# Nanobody designs against a Microbacterium SRPBCC family protein

The target is an SRPBCC family protein from Microbacterium.

Target sequence: MNTYRAERDIQADPATVASIIVNIGELADWNPALIATRTNDRVAILDHPYSVSTRIPGRATLTYVQANADRIVWRLEAGGSVETGEWDLYPRGRETRVVHTMTHGGALFTLMQRAMAPVPTWRLDRLQQRAEARASSTGIS

Starting nanobody, numbered sequentially along the chain: QVQLQESGGGLVQPGGSLRLSCAASGSISDIDKIGWYRQPPGKQREWVATIFRGGFMLYADSVKGRFAISRDNAKNTVYLQMNDLKPEDTAVYYCNARSRRTGSWGQGTQVTVSS

Here is the predicted structure of the unmutated complex.
Amino acid sequence: MNTYRAERDIQADPATVASIIVNIGELADWNPALIATRTNDRVAILDHPYSVSTRIPGRATLTYVQANADRIVWRLEAGGSVETGEWDLYPRGRETRVVHTMTHGGALFTLMQRAMAPVPTWRLDRLQQRAEARASSTGIS
Amino acid sequence: QVQLQESGGGLVQPGGSLRLSCAASGSISDIDKIGWYRQPPGKQREWVATIFRGGFMLYADSVKGRFAISRDNAKNTVYLQMNDLKPEDTAVYYCNARSRRTGSWGQGTQVTVSS
């Protein structure tokens, strides 16, 4: 079991940040682990296994298993391996501290661990860019 | 684009309660998120609470445990129940509805908490 963690202070309120994370329809636009999500849903349905495409051959699903208060959690299953993606949101005045924890299980993800280590940082880079662009357009931050 | 109108503001003593309403001109069932923001005197507008279409809710730390956001899709209305009000809650309260790249703001309702 391999765990990867990164954090970032994002100049947007928690609602703006959360809206990007739960937007399963656009998730592949900023999550480098995904090629496509095969849905136009802008707010993911809890416990619904969405079909997704990754660089791993075969069927993959992504399911949001928690989305409340300060925490969003998804489970990505691909190639017999699993990722648990955790997003913890901490309000900090006019910004949000985001902690992303990616936990991998299964043989395939163990073989890929060098390639996976920077993924939380890449996700946070892209999440920050999208969230801060939206916050600028609303005039809140 | 939906039009929003806030109501329910007023003058209240510390420890009191108010319920704000955000009435929409059309259906809110397909709107991705609806939130409350406030602008205290002489300060920038700040986020208060948000309810998403999926039903989950987020709160700013300053109001957590005292405020409750809810929605009634049949009435096209979002509510903010404000309990244990404090002088620092004094502000103009705005609601905001946002889907995709579009959003709407209401005109605001004044809340004044004064001893």
């Amino acid at each position: 079991m391999n765990t990867y963690r990164a954090e970032r202070d994002i100049q947007a309120d928690p609602a703006t940040v959360a809206s990007i994370i739960v937007n399963i329809g656009e998730l592949a636009d900023w999550n480098p682990a995904l090629i496509a999500t095969r849905t136009n849903d802008r707010v993911a349905i809890l416990d619904h296994p969405y079909s997704v495409s990754t660089r791993i051959p075969g069927r993959a699903t992504l399911t949001y298993v928690q989305a409340n208060a300060d925490r969003i959690v998804w489970r990505l299953e691909a190639g017999g391996s699993v990722e648990t993606g955790e997003w913890d949101l901490y309000p900090r005045g006019r910004e949000t501290r985001v902690v992303h924890t990616m936990t991998h299980g299964g043989a395939l993800f163990t073989l890929m661990q060098r390639a996976m280590a920077p993924v939380p940082t890449w996700r946070l880079d892209r999440l920050q860019q999208r969230a801060e662009a939206r916050a600028s357009s609303t005039g809140i931050s | 684009q939906v039009q929003l109108q806030e109501s329910g503001g007023g003058l209240v003593q510390p420890g009191g309660s108010l319920r704000l309403s955000c009435a929409a001109s059309g259906s809110i069932s397909d709107i991705d998120k609806i939130g409350w923001y406030r602008q205290p005197p002489g300060k920038q507008r700040e986020w208060v609470a948000t309810i998403f279409r999926g039903g989950f809710m987020l709160y700013a730390d300053s109001v957590k445990g005292r405020f409750a956001i809810s929605r009634d899709n049949a009435k096209n209305t979002v509510y903010l129940q404000m309990n244990d009000l404090k002088p620092e809650d004094t502000a103009v309260y705005y609601c905001n509805a946002r889907s995709r790249r579009t959003g709407s703001w209401g005109q605001g309702t004044q809340v004044t908490v004064s001893s």

All structures and binding effects described here are computed predictions, and none has been measured.

## Design 1: positions 56 and 100

Changing the binder's phenylalanine 56 to arginine and arginine 100 to lysine is predicted to be deleterious. In the parent sequence, Phe56 in CDR2 rests against the target's Val22 and Ala67, while Arg100 in CDR3 lies against the target's Arg42 despite their shared charge. The variant cannot be placed reliably on the target. Putting a charge on a nonpolar patch is a plausible cost, though either change could be responsible.

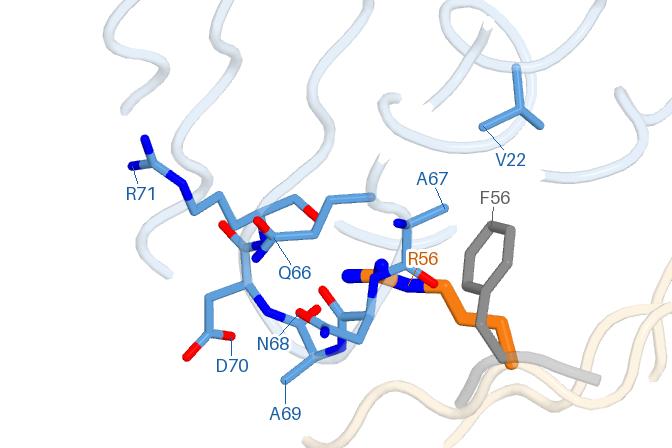
Phenylalanine 56 to arginine, overlaid on the parent's pose near target Val22 and Ala67, with the old side chain gray, the new one orange and target residues blue. These views use one predicted model apiece and draw its polar contacts as dashes; only those that persist from model to model count as bonds in the text.

## Design 2: positions 53 and 58

With arginine 53 to isoleucine and leucine 58 to tyrosine, both in CDR2, the binder comes out behind in the prediction. Removing Arg53 should relieve repulsion from the target's nearby Arg42, but Leu58 sits against the target's Pro14 and Ala69, where a larger, polar-tipped ring may fit poorly. No dependable binding geometry emerges, and the two effects cannot be separated.

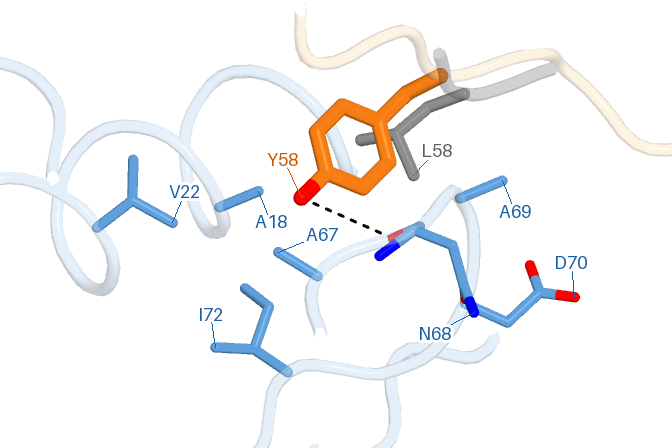
Leucine 58 to tyrosine, with target Ala69, Asp70 and Ile72.

## Design 3: positions 50 and 53

Threonine 50 to arginine, together with arginine 53 to isoleucine, underperforms in silico. The binder's small Thr50, in CDR2, touches Ala15 on a target helix, and a long, charged side chain may have no room there. The variant's placement is uncertain. This pair again removes the positive charge near the target's Arg42, but what that does alone remains unknown.

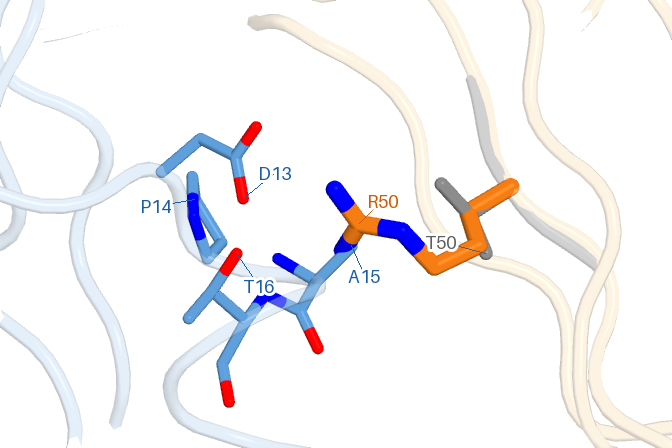
Threonine 50 to arginine, overlaid on the parent's pose beside target Asp13, Pro14 and Ala15.

## Design 4: position 32

Aspartate 32 to tyrosine, in the binder's CDR1, is predicted to weaken binding. Asp32 lies against the target's Arg42 and Val43 and forms a salt bridge with the arginine. Tyrosine cannot supply that negative charge, and the complex is no longer modelled with confidence. The acid may matter especially because the binder's own Arg53 and Arg100 also crowd around the target's Arg42.

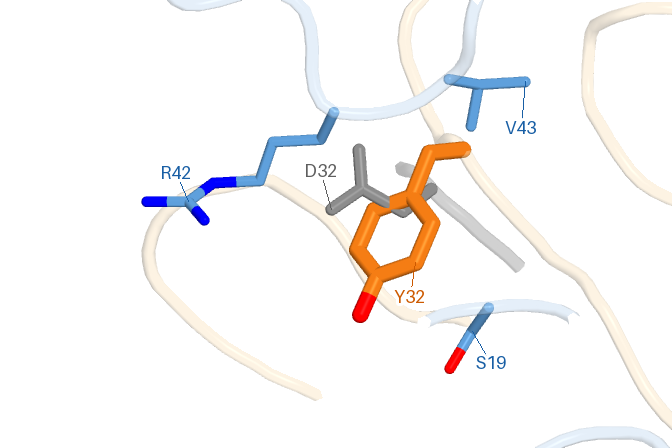
Aspartate 32 to tyrosine, with target Ser19, Arg42 and Val43.

## Design 5: positions 32 and 56

A binder carrying aspartate 32 to lysine and phenylalanine 56 to leucine scores below the parent sequence. Lysine replaces the salt-bridge partner of the target's Arg42 with a like charge, while leucine offers a smaller nonpolar group where Phe56 meets the target's Val22 and Ala67. The model finds no trustworthy arrangement. Given design 4, the lost acid is the likelier cause, though this pair cannot establish that.

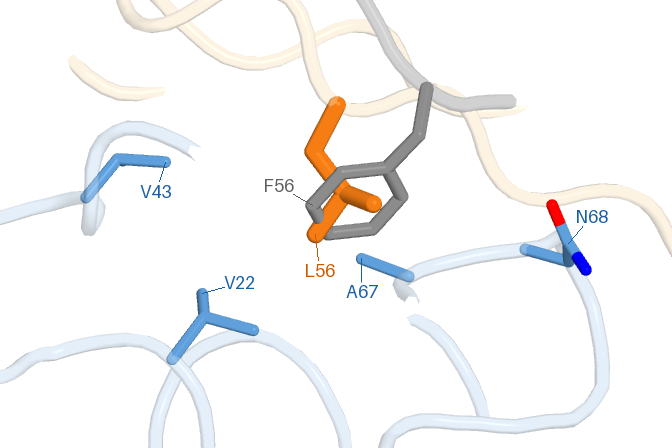
Phenylalanine 56 to leucine, with target Val22, Ala67 and Asn68.

## Design 6: position 57

Methionine 57 to tyrosine, in CDR2, is predicted to be neutral. Before and after, the binder's residue 57 makes a backbone-to-backbone hydrogen bond with the target's Ala69. A bond between main chains can survive a side-chain swap, which probably explains the tolerance. The parent sequence keeps methionine.

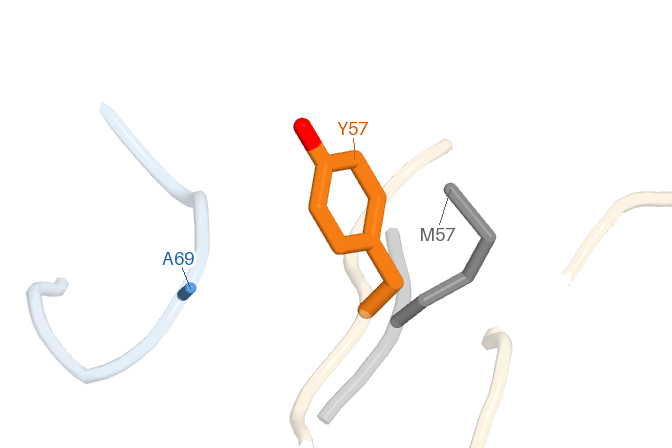
Methionine 57 to tyrosine, beside target Ala69.

## Design 7: positions 32 and 58

The combination of aspartate 32 to arginine and leucine 58 to aspartate comes out behind in the prediction. The first change reverses the charge facing the target's Arg42. The second puts an acid where the binder had nonpolar contact with the target's Pro14 and Ala69. Either could explain why the variant has no well-defined position on the target.

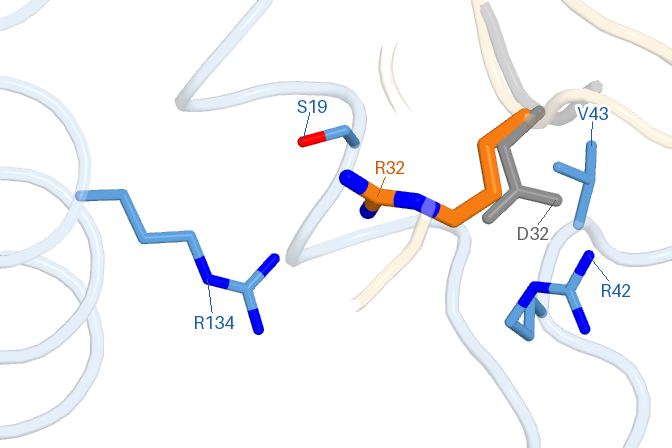
Aspartate 32 to arginine, overlaid on the parent's pose near target Arg42, Val43 and Arg134.

## Design 8: positions 53 and 58

Pairing arginine 53 to lysine with leucine 58 to tyrosine is predicted to weaken binding. Lysine preserves the positive charge near the target's Arg42, yet the complex is again too uncertain to read contacts from. Since the binder's Tyr58 is shared with design 2, suspicion falls on its fit against the target's Pro14 and Ala69, although both designs also lose Arg53.

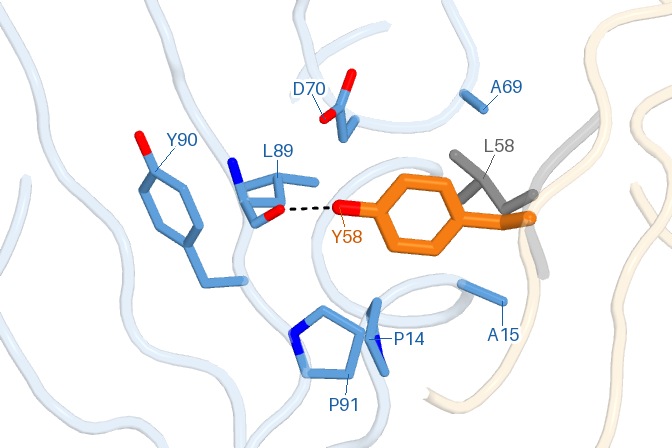
Leucine 58 to tyrosine, with target Pro14, Ala69 and Asp70.

## Design 9: position 50

On its own, threonine 50 to phenylalanine underperforms in silico. The binder's Thr50 lies against the target's Ala15, and with the ring in its place no convincing complex forms in the model. Charged arginine and nonpolar phenylalanine have both now appeared here in weaker predictions, suggesting that size is the shared problem.

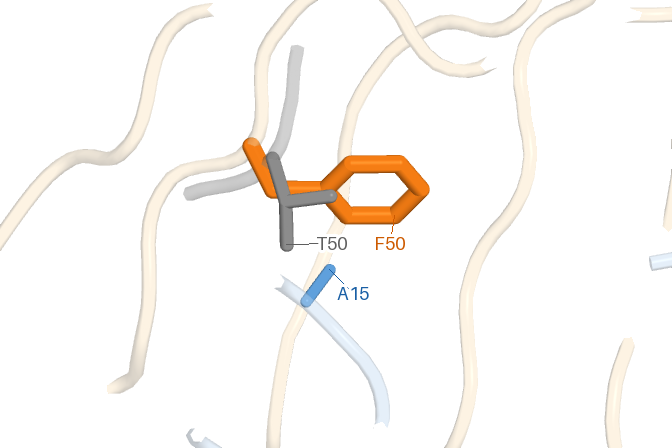
Threonine 50 to phenylalanine, beside target Ala15.

## Design 10: position 56

Phenylalanine 56 to leucine, this time alone, is predicted to be beneficial. The binder's Phe56 touched the target's Val22 and Ala67. Leu56 keeps Ala67, gives up Val22 and reaches Asn68 and Ile72, so a branched aliphatic side chain seems to settle against these target strands better than a flat ring. The result also points to Lys32 as the liability in design 5. Leu56 joins the parent sequence.

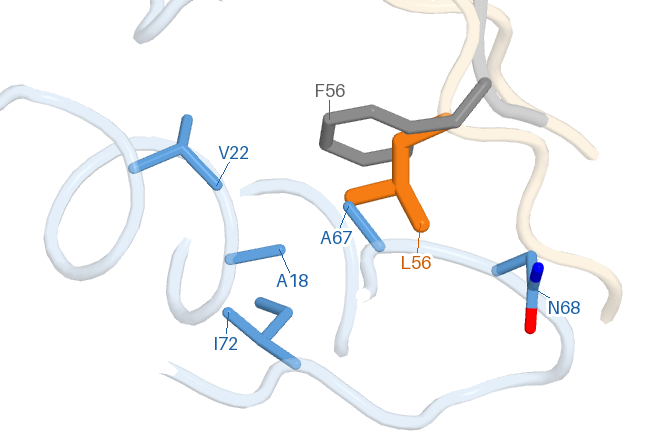
Phenylalanine 56 to leucine, with target Val22, Ala67, Asn68 and Ile72.

## Design 11: position 57

Methionine 57 to isoleucine scores about level with the new parent sequence. The binder's Met57 only grazes the target's Ala69, and Ile57 merely brushes Ala69 and Asp70. As with tyrosine, the side chain appears to contribute little, and methionine stays.

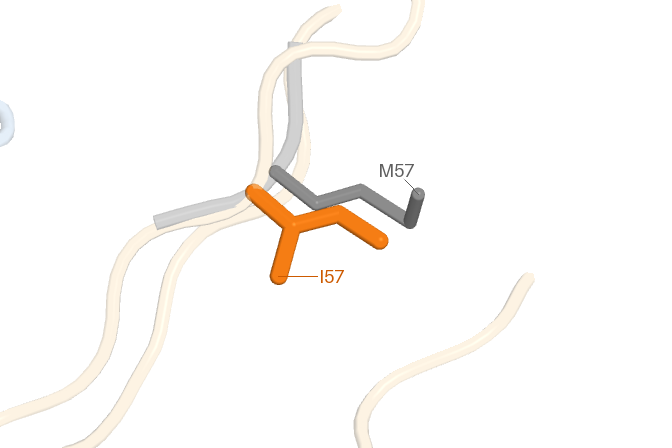
Methionine 57 to isoleucine, with no target residue near enough to be drawn.

## Design 12: positions 33 and 101

Lysine 33 to arginine in CDR1, with arginine 101 to aspartate in CDR3, outperforms the parent sequence in silico. The binder's Lys33 donated a hydrogen bond to the backbone of the target's Ala15. Arg33 instead lies against the target's Ser19 and hydrogen-bonds to it, a role suited to its broad guanidinium group. Residue 101 has no lasting target contact in either form, but reversing its charge could act indirectly, so the credit belongs to the pair. Both changes are carried forward.

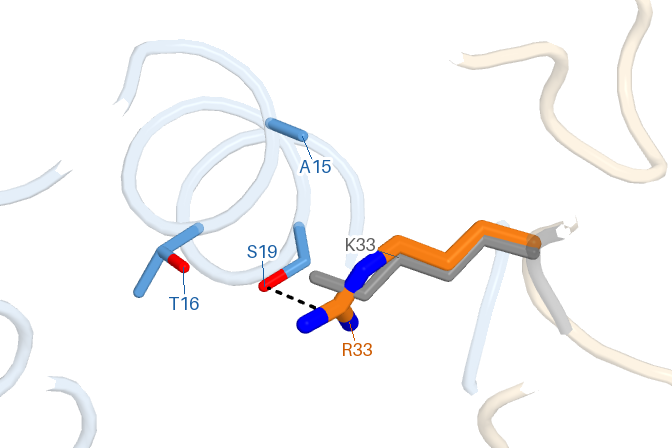
Lysine 33 to arginine, with target Ala15, Thr16 and Ser19.

## Design 13: positions 28 and 54

With isoleucine 28 to valine in CDR1 and glycine 54 to asparagine in CDR2, the binder comes out far ahead in the prediction. Gly54 hardly reached the target's Val43 and Ala44. Asn54 rests on Val43 and hydrogen-bonds to the backbone of Ala44, and an amide is a natural partner for a loop's exposed main chain. Residue 28 makes no consistent target contact before or after, so Asn54 is the likelier contributor, though it is not tested alone.

The gain comes despite two lost hydrogen bonds, from the binder's Arg33 to the target's Ser19 and between the backbones of the binder's Met57 and the target's Ala69. Both changes enter the parent sequence.

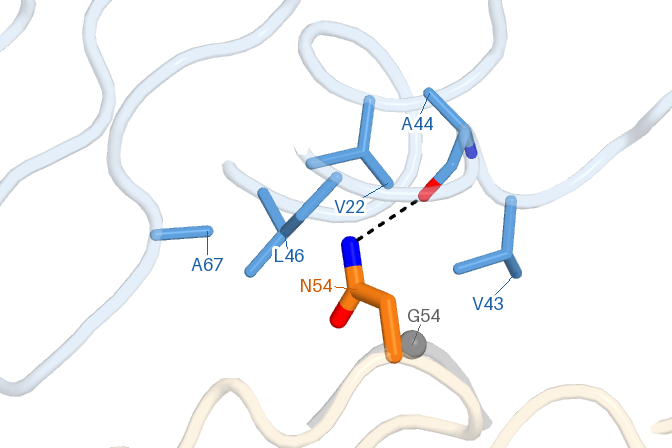
Glycine 54 to asparagine, with target Val43, Ala44 and Leu46.

## Design 14: position 58

Leucine 58 to arginine is predicted to be strongly deleterious. The binder's Leu58 now lies against the target's Pro14 and Asp70. Arginine might seem a good partner for that aspartate, but the variant cannot be positioned with any confidence. Together with the tyrosine and aspartate designs, this suggests that the site needs leucine's compact, nonpolar shape.

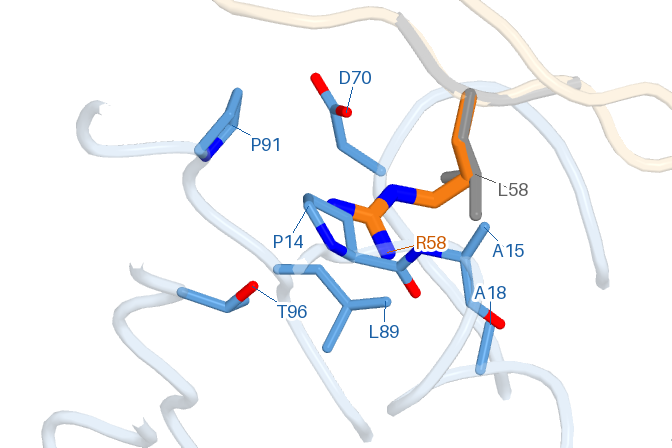
Leucine 58 to arginine, overlaid on the parent's pose near target Pro14, Asp70 and Leu89.

## Design 15: positions 33 and 52

Arginine 33 to serine, combined with phenylalanine 52 to isoleucine in CDR2, scores below the parent sequence. The binder's Arg33 touched the target's Ser19, whereas the short Ser33 holds no contact. Phe52 covered the target's Ala15, Ala18, Ser19 and Val22, but Ile52 meets only Ala18 and Val43. The binder's Leu58 picks up the target's Ala15, while Asn54 loses its bond to the target's Ala44 backbone. Thinner coverage of the helix is a reasonable explanation, with neither change isolated.

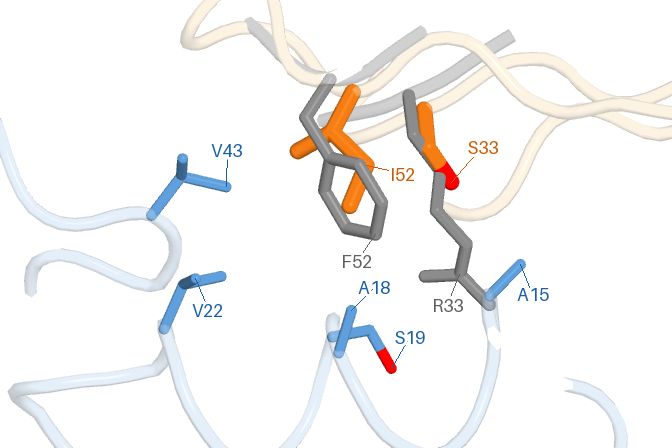
Phenylalanine 52 to isoleucine and arginine 33 to serine, with target Ala15, Ala18, Ser19, Val22 and Val43.

## Design 16: position 59

Tyrosine 59 to histidine, in CDR2, is predicted to weaken binding. The binder's Tyr59 only skims the target's Pro91, and His59 is similarly marginal against Asp70 and Pro91. Next door, Leu58 gains contact with the target's Ala15. These contacts do not explain the decline; tyrosine may help support the binder's own structure.

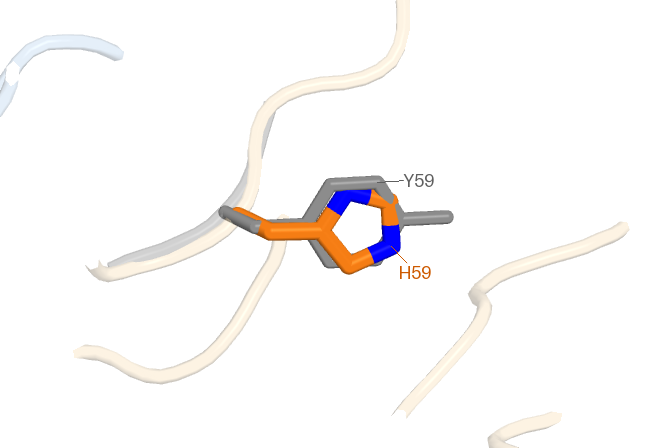
Tyrosine 59 to histidine, with no target residue within drawing range.

## Design 17: positions 59 and 103

Tyrosine 59 to asparagine, along with glycine 103 to tyrosine in CDR3, underperforms in silico. The binder's Asn59, like histidine, just brushes the target's Asp70 and Pro91, and Leu58 again gains the target's Ala15. Tyr103 reaches the target's terminal Ser141, where glycine had no stable contact. Added contacts therefore do not guarantee a better prediction. Design 16 hints that losing Tyr59 is part of the cost.

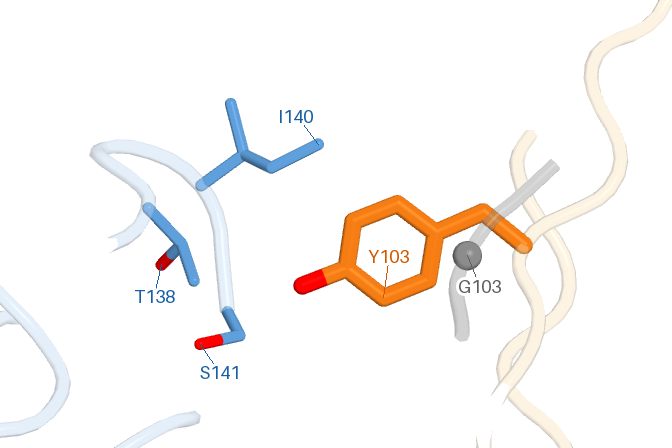
Glycine 103 to tyrosine, with target Thr138, Ile140 and Ser141.

## Design 18: positions 53 and 58

Arginine 53 to histidine plus leucine 58 to glutamate comes out far behind in the prediction. The binder adopts a different pose. Its residue 53 moves from the target's Arg42 and Val43 to Ala15. Residue 58 leaves the target's Pro14 and Asp70, lying against Arg42 and forming a salt bridge with Arg134. That bridge belongs to a much less favored arrangement. Losing Leu58 plausibly undermines the original one, though His53 may contribute.

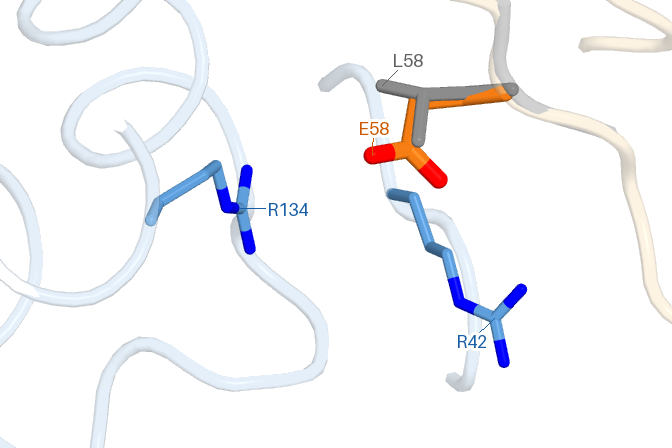
Leucine 58 to glutamate beside target Arg42 and Arg134, with the parent binder overlaid on the new pose.

## What this target wants from a binder

The best sequence is design 13, which scores far above the starting nanobody and has a confidently modelled interface. It carries the binder's Val28, Arg33, Asn54, Leu56 and Asp101.

Final sequence: QVQLQESGGGLVQPGGSLRLSCAASGSVSDIDRIGWYRQPPGKQREWVATIFRNGLMLYADSVKGRFAISRDNAKNTVYLQMNDLKPEDTAVYYCNARSRDTGSWGQGTQVTVSS

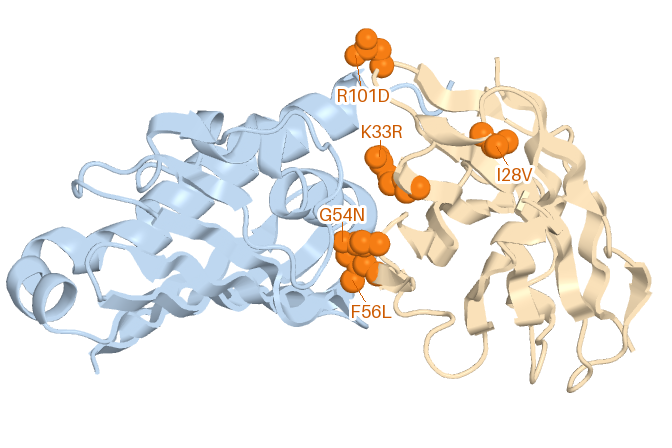
The whole final complex, with the target pale blue, the binder pale orange and side chains that differ from the start as orange spheres.

Along the target's helix from Pro14 to Val22, the predictions favor a small Thr50, a broad aromatic Phe52 and a long Arg33, the last two supported only by paired changes. Beside it, they favor medium-sized nonpolar side chains: Leu56 against the target's Ala67, Asn68 and Ile72, and Leu58 against Pro14 and Asp70. On the target's loop from Arg42 to Ala44, they favor an acid at binder position 32 and probably an amide at 54.

The binder's framework adds contacts that no design tests. Trp47 lies on the target's Asp13, Pro14 and Ala15, Lys64 pairs with its Asp70, and Tyr37 and Trp105 meet its Ile140.

The predictions argue against bulk at binder position 50, loss of the acid at 32, a charged or bulky polar residue at 58, and replacing Tyr59. Position 57 tolerates both substitutions tried, without gain. Arg53 and Arg100 remain near the target's Arg42 despite the like charge, and since they are only ever changed alongside other residues, their ideal side chains are unresolved.